Interviewer: The target is a DUF7683 domain-containing protein from Pseudomonas: MKHVIEVFDRQTEDLLLTVDVPASRRKALRALMNWQQPDDEFDGHDLSSEQVKVLEDWTGKSLLGANNVVQLVCTE

The starting binder is a nanobody, numbered sequentially along its chain: QVQLQESGGGLVQAGSSLRLACAATGSTDGIAFMGWYRQAPGKQRGMVAIIDRRGSAAYADSVKGRFTISRDNAKNTVYLQMNSLKPEDTATYYCHANSNLRPKGRRKIIKYWGQGTQVTVSS

Structure prediction before any mutation:
Amino acid sequence: MKHVIEVFDRQTEDLLLTVDVPASRRKALRALMNWQQPDDEFDGHDLSSEQVKVLEDWTGKSLLGANNVVQLVCTE
Amino acid sequence: QVQLQESGGGLVQAGSSLRLACAATGSTDGIAFMGWYRQAPGKQRGMVAIIDRRGSAAYADSVKGRFTISRDNAKNTVYLQMNSLKPEDTATYYCHANSNLRPKGRRKIIKYWGQGTQVTVSS
């Protein structure tokens, strides 16, 4: 299982950036997302600005922006 | 379009084992996750086990150590080995698959369900 951050342009819907969430952060990711059901982690999730700021800290990547839509997805 | 066909359910005594299988047919290239859910009468449908293409699995706490999920990607088939069955495992077991499609922008996750197979565990 692999969690990936995907950043899209709000107007064009083009994928701008893909960033992996480090596997070492899996427990912290569950806490950040506040998943209530065991299978929530297998869905796609739109991220709040607060969640994106934490993910910027974990990954060292710039993700937040006025024209950005940021999703967390599970792949593979 | 994906179709899921379950098999292997039945009536068994507590302590017995069963193996469920679920074959996916149709447009299967986009399937990322396969798994099993169950629903007992009067209960919500709940996750039992989910497995990715690499064979990494997640289990409900109530089945950990007793159930094992496995996947044959070449056959698009998922299996659930159920050991040490208990009366509380009695339920309809549903095969499940997630397709991840990206026509443009956000991923489109499409969820598919089988018809269900009954597992009844008597004491």

All structures and outcomes here are computed predictions, not measurements.

What do you predict A32E does to target engagement?

Designer: Probably nothing, so the starting design remains the parent, the design each new variant builds on. Neither alanine nor glutamate at this CDR1 position holds a steady contact. Elsewhere, the binder's R53 loses its backbone hydrogen bond with target E76, at no apparent cost.

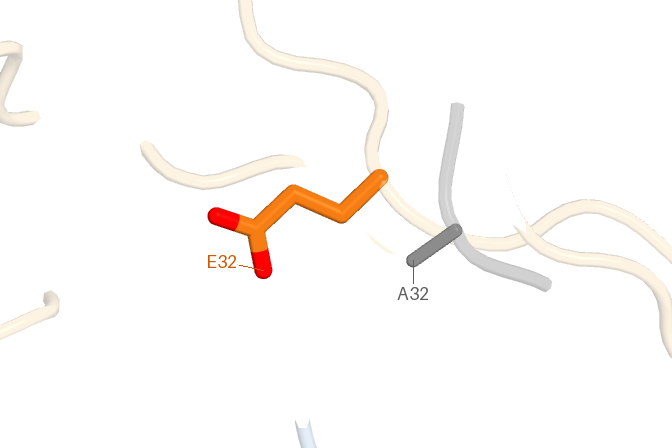
A32E, with no target residue near enough to draw; close-ups show old side chains in gray, new ones in orange and target residues in blue. In every panel, a dashed line is a polar contact in that particular model; some don't hold up in repeat predictions, and the text doesn't count them.

Interviewer: What is the expected binding outcome of R54A?

Designer: Probably unchanged binding, so the parent stays. This CDR2 arginine rests against target E76, which alanine only grazes, suggesting that the contact contributes little.

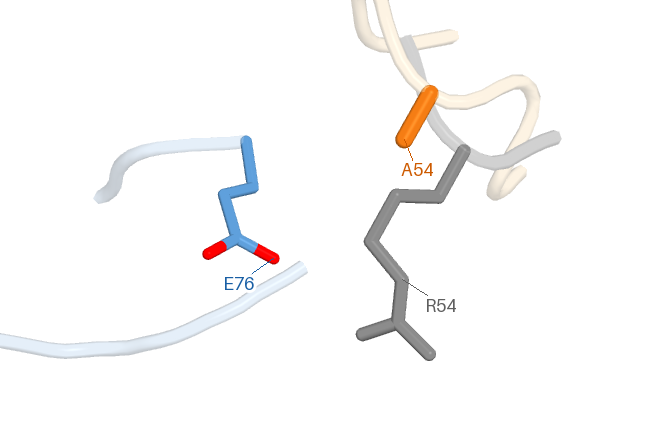
R54A beside target E76.

Interviewer: Is S56D/A58R predicted to be tolerated without loss of affinity?

Designer: Yes, and predicted affinity even improves, making this the new parent. In CDR2, serine only brushed target M1, whereas aspartate hydrogen-bonds to its backbone. Arginine keeps alanine's contact with target F42 and also reaches M1, despite lying near the target's positively charged R26. Either swap, or both, could explain the gain.

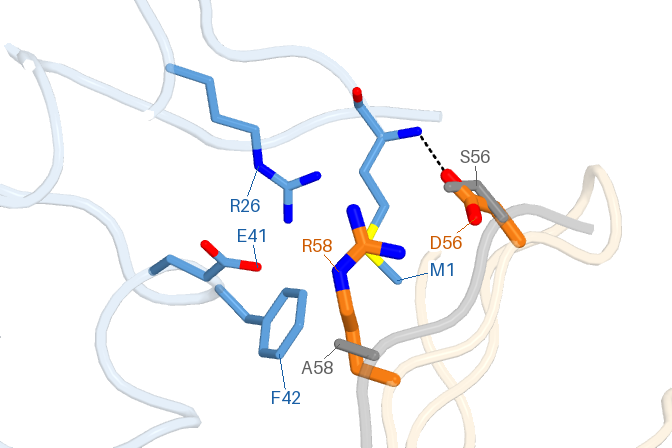
S56D/A58R with target M1, R26, E41 and F42.

Interviewer: Would F33I/I50T hurt how this binder sticks to the target?

Designer: Yes, it's predicted to hurt badly, and the variant is dropped. In the parent, F33 in CDR1 nestles against target M1, F42, C74 and T75, while I50 in CDR2 also meets F42. Smaller or more polar side chains may undo this hydrophobic cluster, but the variant cannot be placed reliably enough to tell.

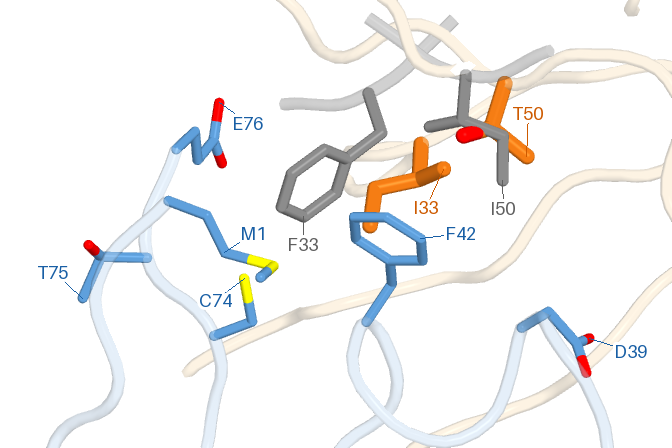
F33I/I50T with target M1, F42, C74 and T75.

Interviewer: Is N98Q likely to make the binder stickier?

Designer: Yes, likely stickier, and it becomes the parent. The CDR3 asparagine hardly reaches target F42, while glutamine hydrogen-bonds to that residue's backbone. The extra methylene probably brings the same amide group within range.

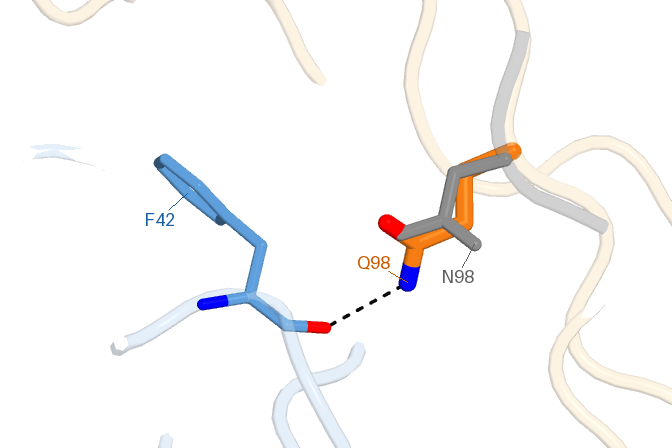
N98Q beside target F42.

Interviewer: Explain what F33I/K104W does to binding.

Designer: It is predicted to impair binding severely, so neither swap is kept. The variant gives up the binder's F33 ring and a CDR3 lysine that hydrogen-bonds to the backbone of target T12. No dependable arrangement emerges, and this pair alone cannot separate the two effects.

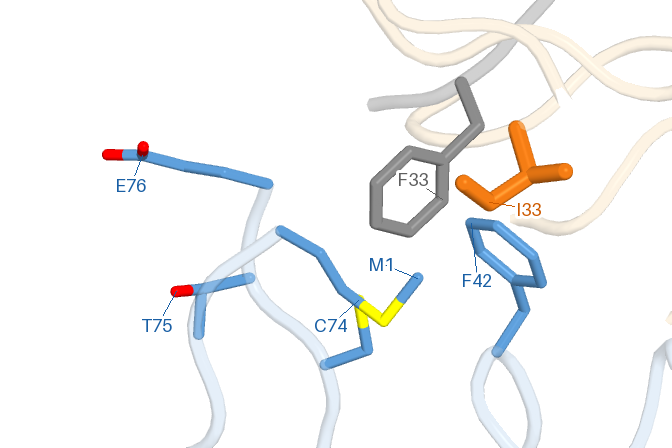
F33I among target M1, F42, C74, T75 and E76.

Interviewer: Predict the consequence of K104P for target engagement.

Designer: Probably no change, and the parent stands. Proline loses the bond to target T12, while the binder's R53 regains its backbone bond with target E76. The lysine appears dispensable.

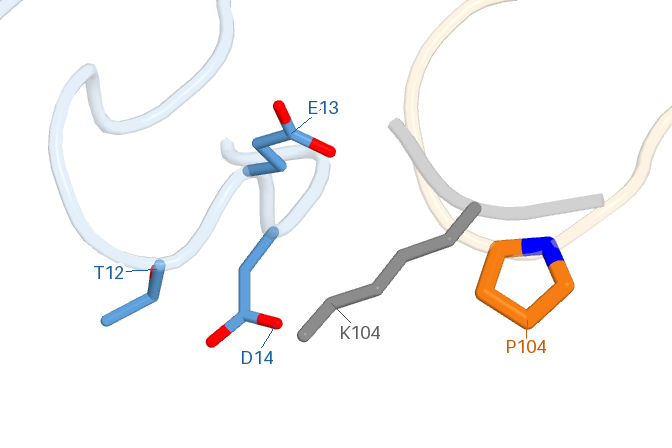
K104P near target T12, E13 and D14.

Interviewer: What outcome do you expect from I51V/R53K?

Designer: Probably unchanged binding, so neither is carried forward. In CDR2, valine loses isoleucine's faint touch on target M1, and lysine lies more closely against target E76 than arginine did. Both swaps conserve the chemistry, which may be why little changes.

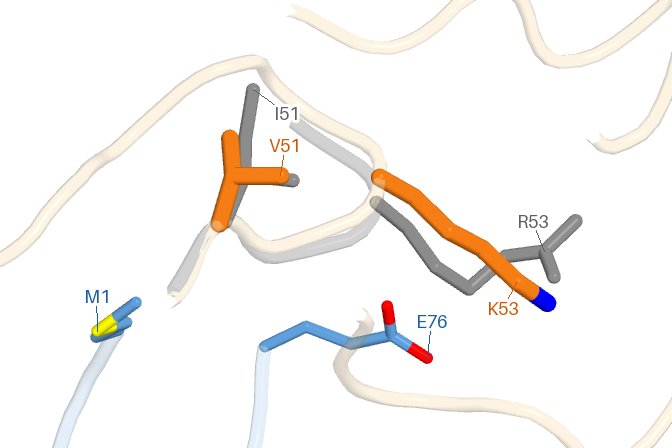
I51V/R53K with target M1 and E76.

Interviewer: Should G30N be tolerated without loss of affinity?

Designer: Yes, with predicted affinity unchanged, and the parent stays. Neither residue at this CDR1 position engages the target steadily. The binder's D56 gains packing against target M1, without evident benefit.

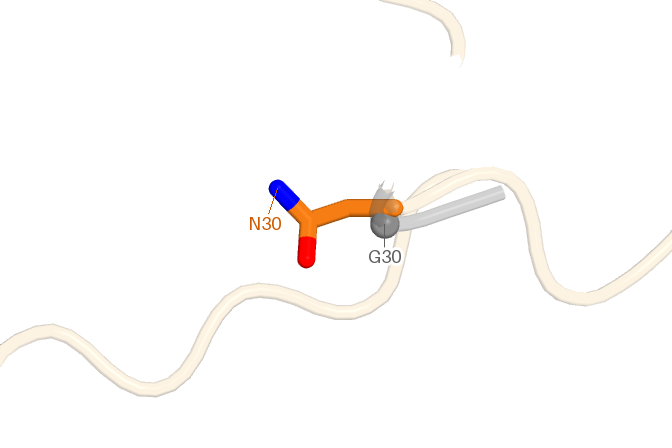
G30N, with no target residue close enough to draw.

Interviewer: Would R102G hurt how the binder sticks?

Designer: Yes, it's predicted to hurt, so arginine stays. This CDR3 residue forms a salt bridge with E6 on a target strand. Glycine makes no lasting contact and may also loosen the loop. A new salt bridge from binder K104 to target D14 apparently fails to compensate.

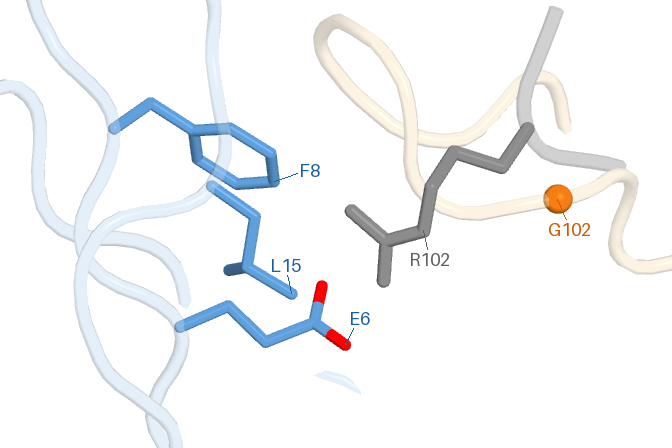
R102G with target E6, F8 and L15.

Interviewer: Is F33N likely to make the binder stickier?

Designer: No, likely far less sticky, and it is discarded. A small polar amide replaces the ring lying against target M1, F42, C74 and T75, leaving no trustworthy model of the complex. This swap isolates position 33 and suggests that the patch needs a broad hydrophobic surface.

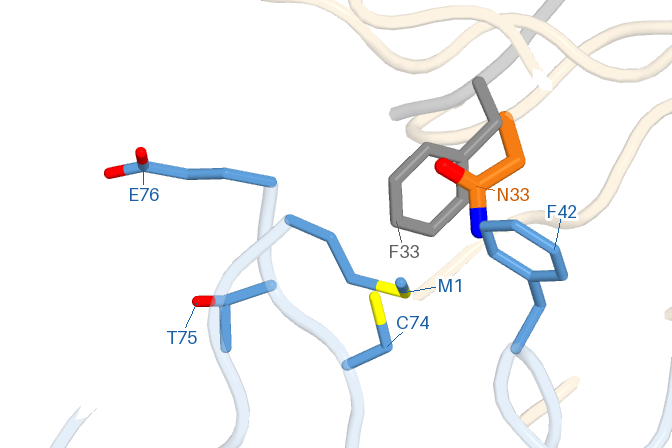
F33N among target M1, F42, C74, T75 and E76.

Interviewer: What does R53Y/N100F do to binding?

Designer: It greatly impairs predicted binding, so the parent is kept. The binder's R53 only skims target E76, but N100 in CDR3 hydrogen-bonds to the backbone of target C74. Phenylalanine's side chain cannot make that bond and might crowd the site. The variant's placement is uncertain, though, and tyrosine may share the blame.

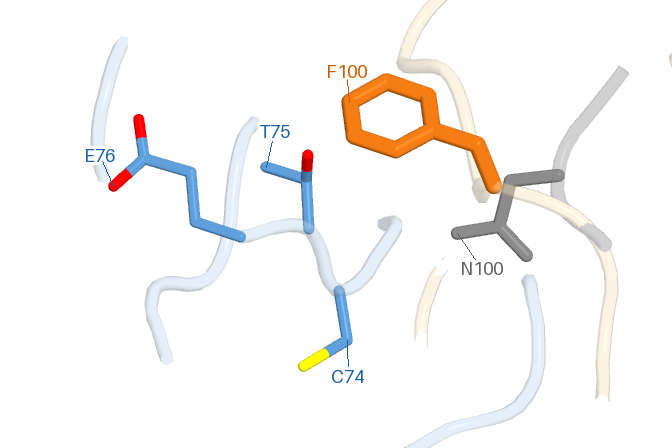
N100F laid onto the earlier design's pose, beside target C74, T75 and E76.

Interviewer: What is your prediction for engagement with R58N?

Designer: Probably weaker engagement, so R58 stays. Asparagine still meets target M1 and F42 but no longer lies against target R26. Removing a like charge there might have helped, so perhaps arginine's long side chain fits well enough to outweigh the repulsion.

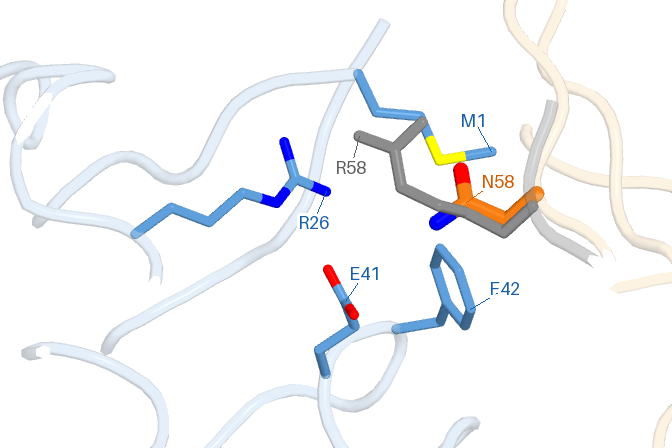
R58N with target M1, R26, E41 and F42.

Interviewer: What is the expected binding outcome of D52T/R102S?

Designer: Probably much diminished binding, and both are dropped. In CDR2, threonine keeps aspartate's contact with target E76 but loses its hydrogen bond and packing with M1. Serine forfeits the salt bridge to target E6. The binder's F33 also slips away from target M1 and T75, so the disruption seems to spread.

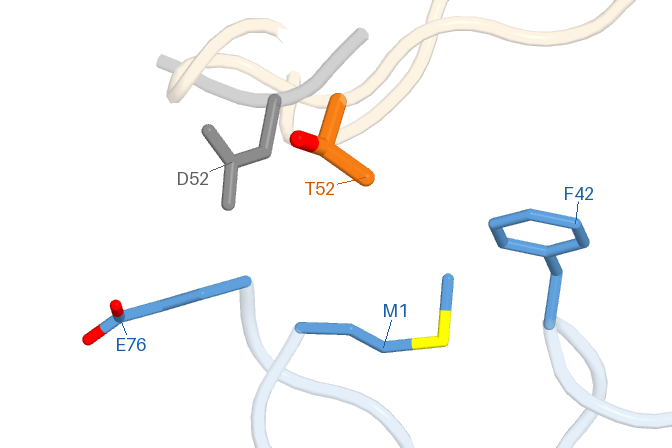
D52T with target M1, F42 and E76.

Interviewer: Is R106K/K111E expected to be tolerated?

Designer: No, predicted affinity falls sharply, and the parent stays. In CDR3, R106 touches target F8 and forms a salt bridge with D46, while K111 pairs with target D43. Lysine preserves the charge at 106, whereas glutamate at 111 could repel D43. Without a reliable structure for the variant, neither swap can be singled out.

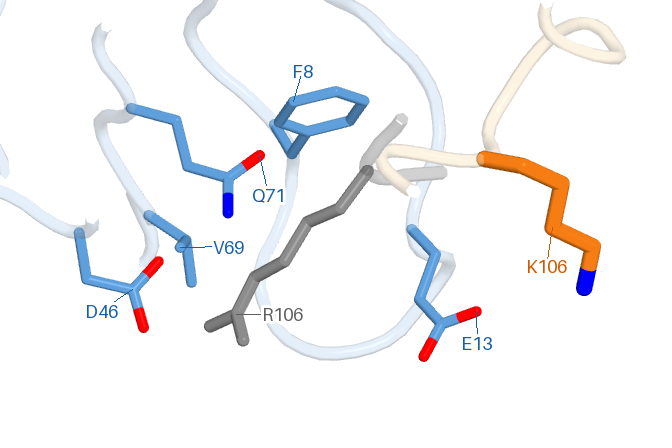
R106K with target F8, E13, D46, V69 and Q71.

Interviewer: Would R58V/Q98N hurt the binder's hold?

Designer: Yes, it's predicted to hurt a great deal, so neither is kept. Valine retains contact with target M1 and F42 but not R26, and asparagine gives up the hydrogen bond to the F42 backbone. Both shorten side chains where reach seemed useful earlier.

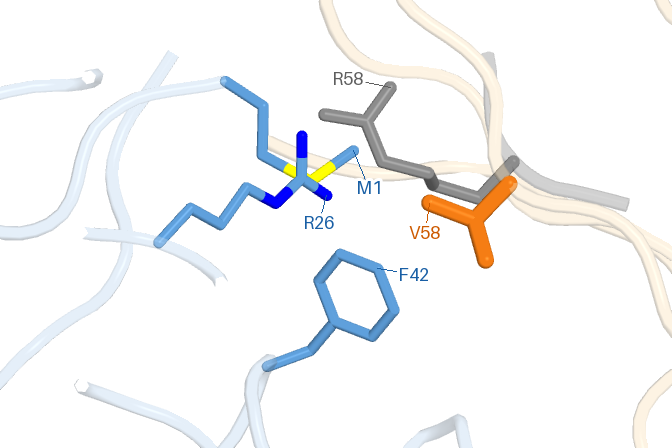
R58V with target M1, R26 and F42.

Interviewer: Is P103I/K104P likely to make the binder stickier?

Designer: Yes, likely stickier, and this becomes the parent. Isoleucine brushes target F8, where the old proline had no steady contact. The new proline rests on target E13, replacing lysine's bond to T12. The binder's R107 gains a backbone hydrogen bond to target Q71, though some other CDR3 packing is lost. Since K104P alone was neutral, the gain seems to need P103I, perhaps because moving the proline reshapes the loop.

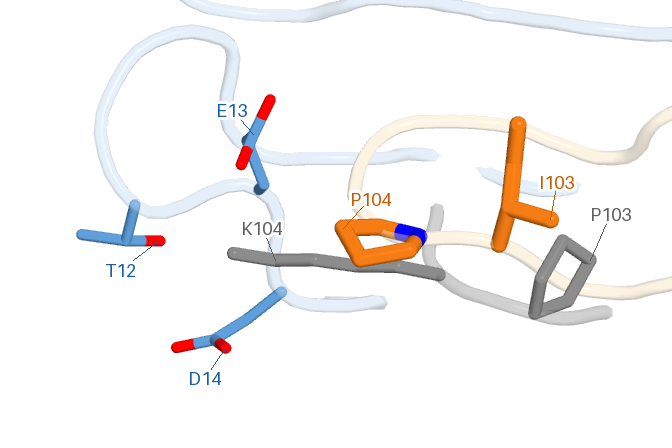
P103I/K104P near target T12, E13 and D14.

Interviewer: Explain what R58Y/P104G does to binding.

Designer: It strongly impairs modelled binding and is set aside. Tyrosine keeps contact with target M1 and F42, adding packing against R26 and a hydrogen bond to the M1 backbone. However, the binder's F33 and D52 stop packing against M1, and glycine loses proline's contact with target E13. Displaced neighbours, a floppier CDR3 or both could be responsible.

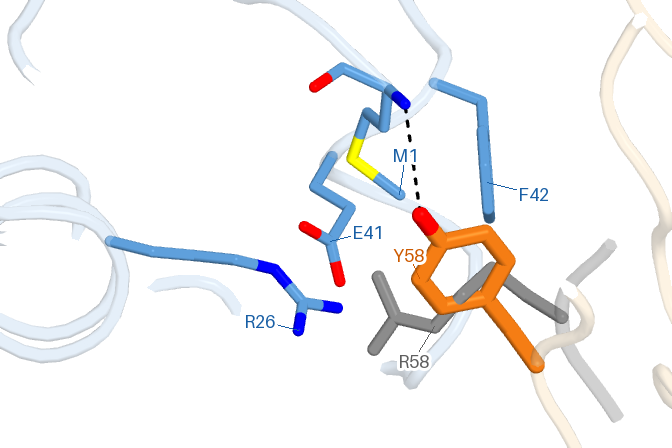
R58Y with target M1, R26, E41 and F42.

Interviewer: Predict the consequence of R102I/G105R for engagement.

Designer: Probably far weaker engagement, so the parent holds. In this parent, R102 lies against target F8 and L15, contacts that isoleucine loses. Binder G105 bonds backbone to backbone with target E13; arginine instead leans on E13 and bonds to the T12 backbone. Either lost interaction could matter.

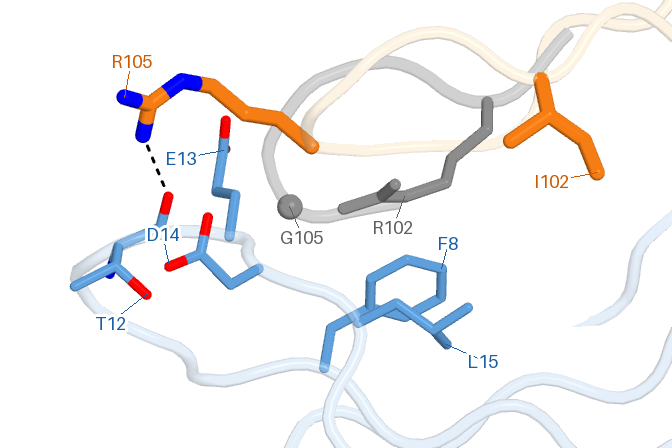
R102I/G105R with target F8, T12, E13, D14 and L15.

Interviewer: Which design comes out best overall?

Designer: The one carrying S56D/A58R/N98Q/P103I/K104P, predicted to bind far better than the start, with a confidently modelled interface: QVQLQESGGGLVQAGSSLRLACAATGSTDGIAFMGWYRQAPGKQRGMVAIIDRRGDARYADSVKGRFTISRDNAKNTVYLQMNSLKPEDTATYYCHAQSNLRIPGRRKIIKYWGQGTQVTVSS

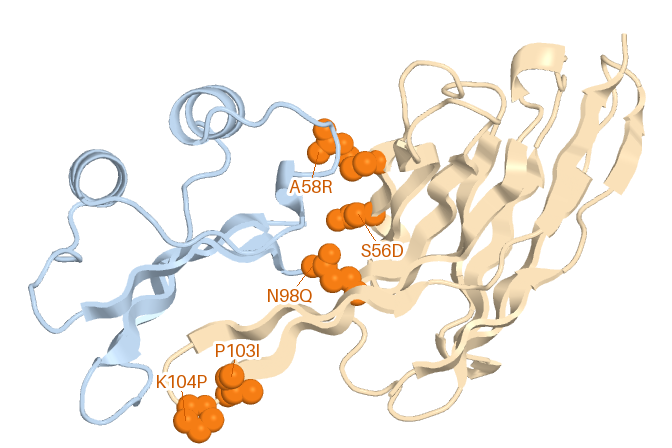
The final complex, with the target pale blue, the binder pale orange and side chains that differ from the start as orange spheres.

Interviewer: What does this target want from a binder?

Designer: The predictions favor phenylalanine at binder position 33, against target M1, F42, C74 and T75. Around it, they favor a long arginine at 58 and a glutamine at 98 that reaches the target's backbone. The binder's hydrophobic I50 and hydrogen-bonding D52, D56 and N100 also belong to the favored design, though their support comes only from paired swaps.

Along CDR3, the predictions favor arginine at 102, isoleucine, proline and glycine at 103 to 105, and positive charges at 106, 107 and 111 facing target D46, E6 and D43. Of these, only R102 is shown to matter by a single swap.

They disfavor removing the binder's F33 ring or shortening 58, 98 or 102, and, less certainly, adding bulk at 100 or an acid at 111. The swaps at 30, 32, 51 and 54 make little predicted difference.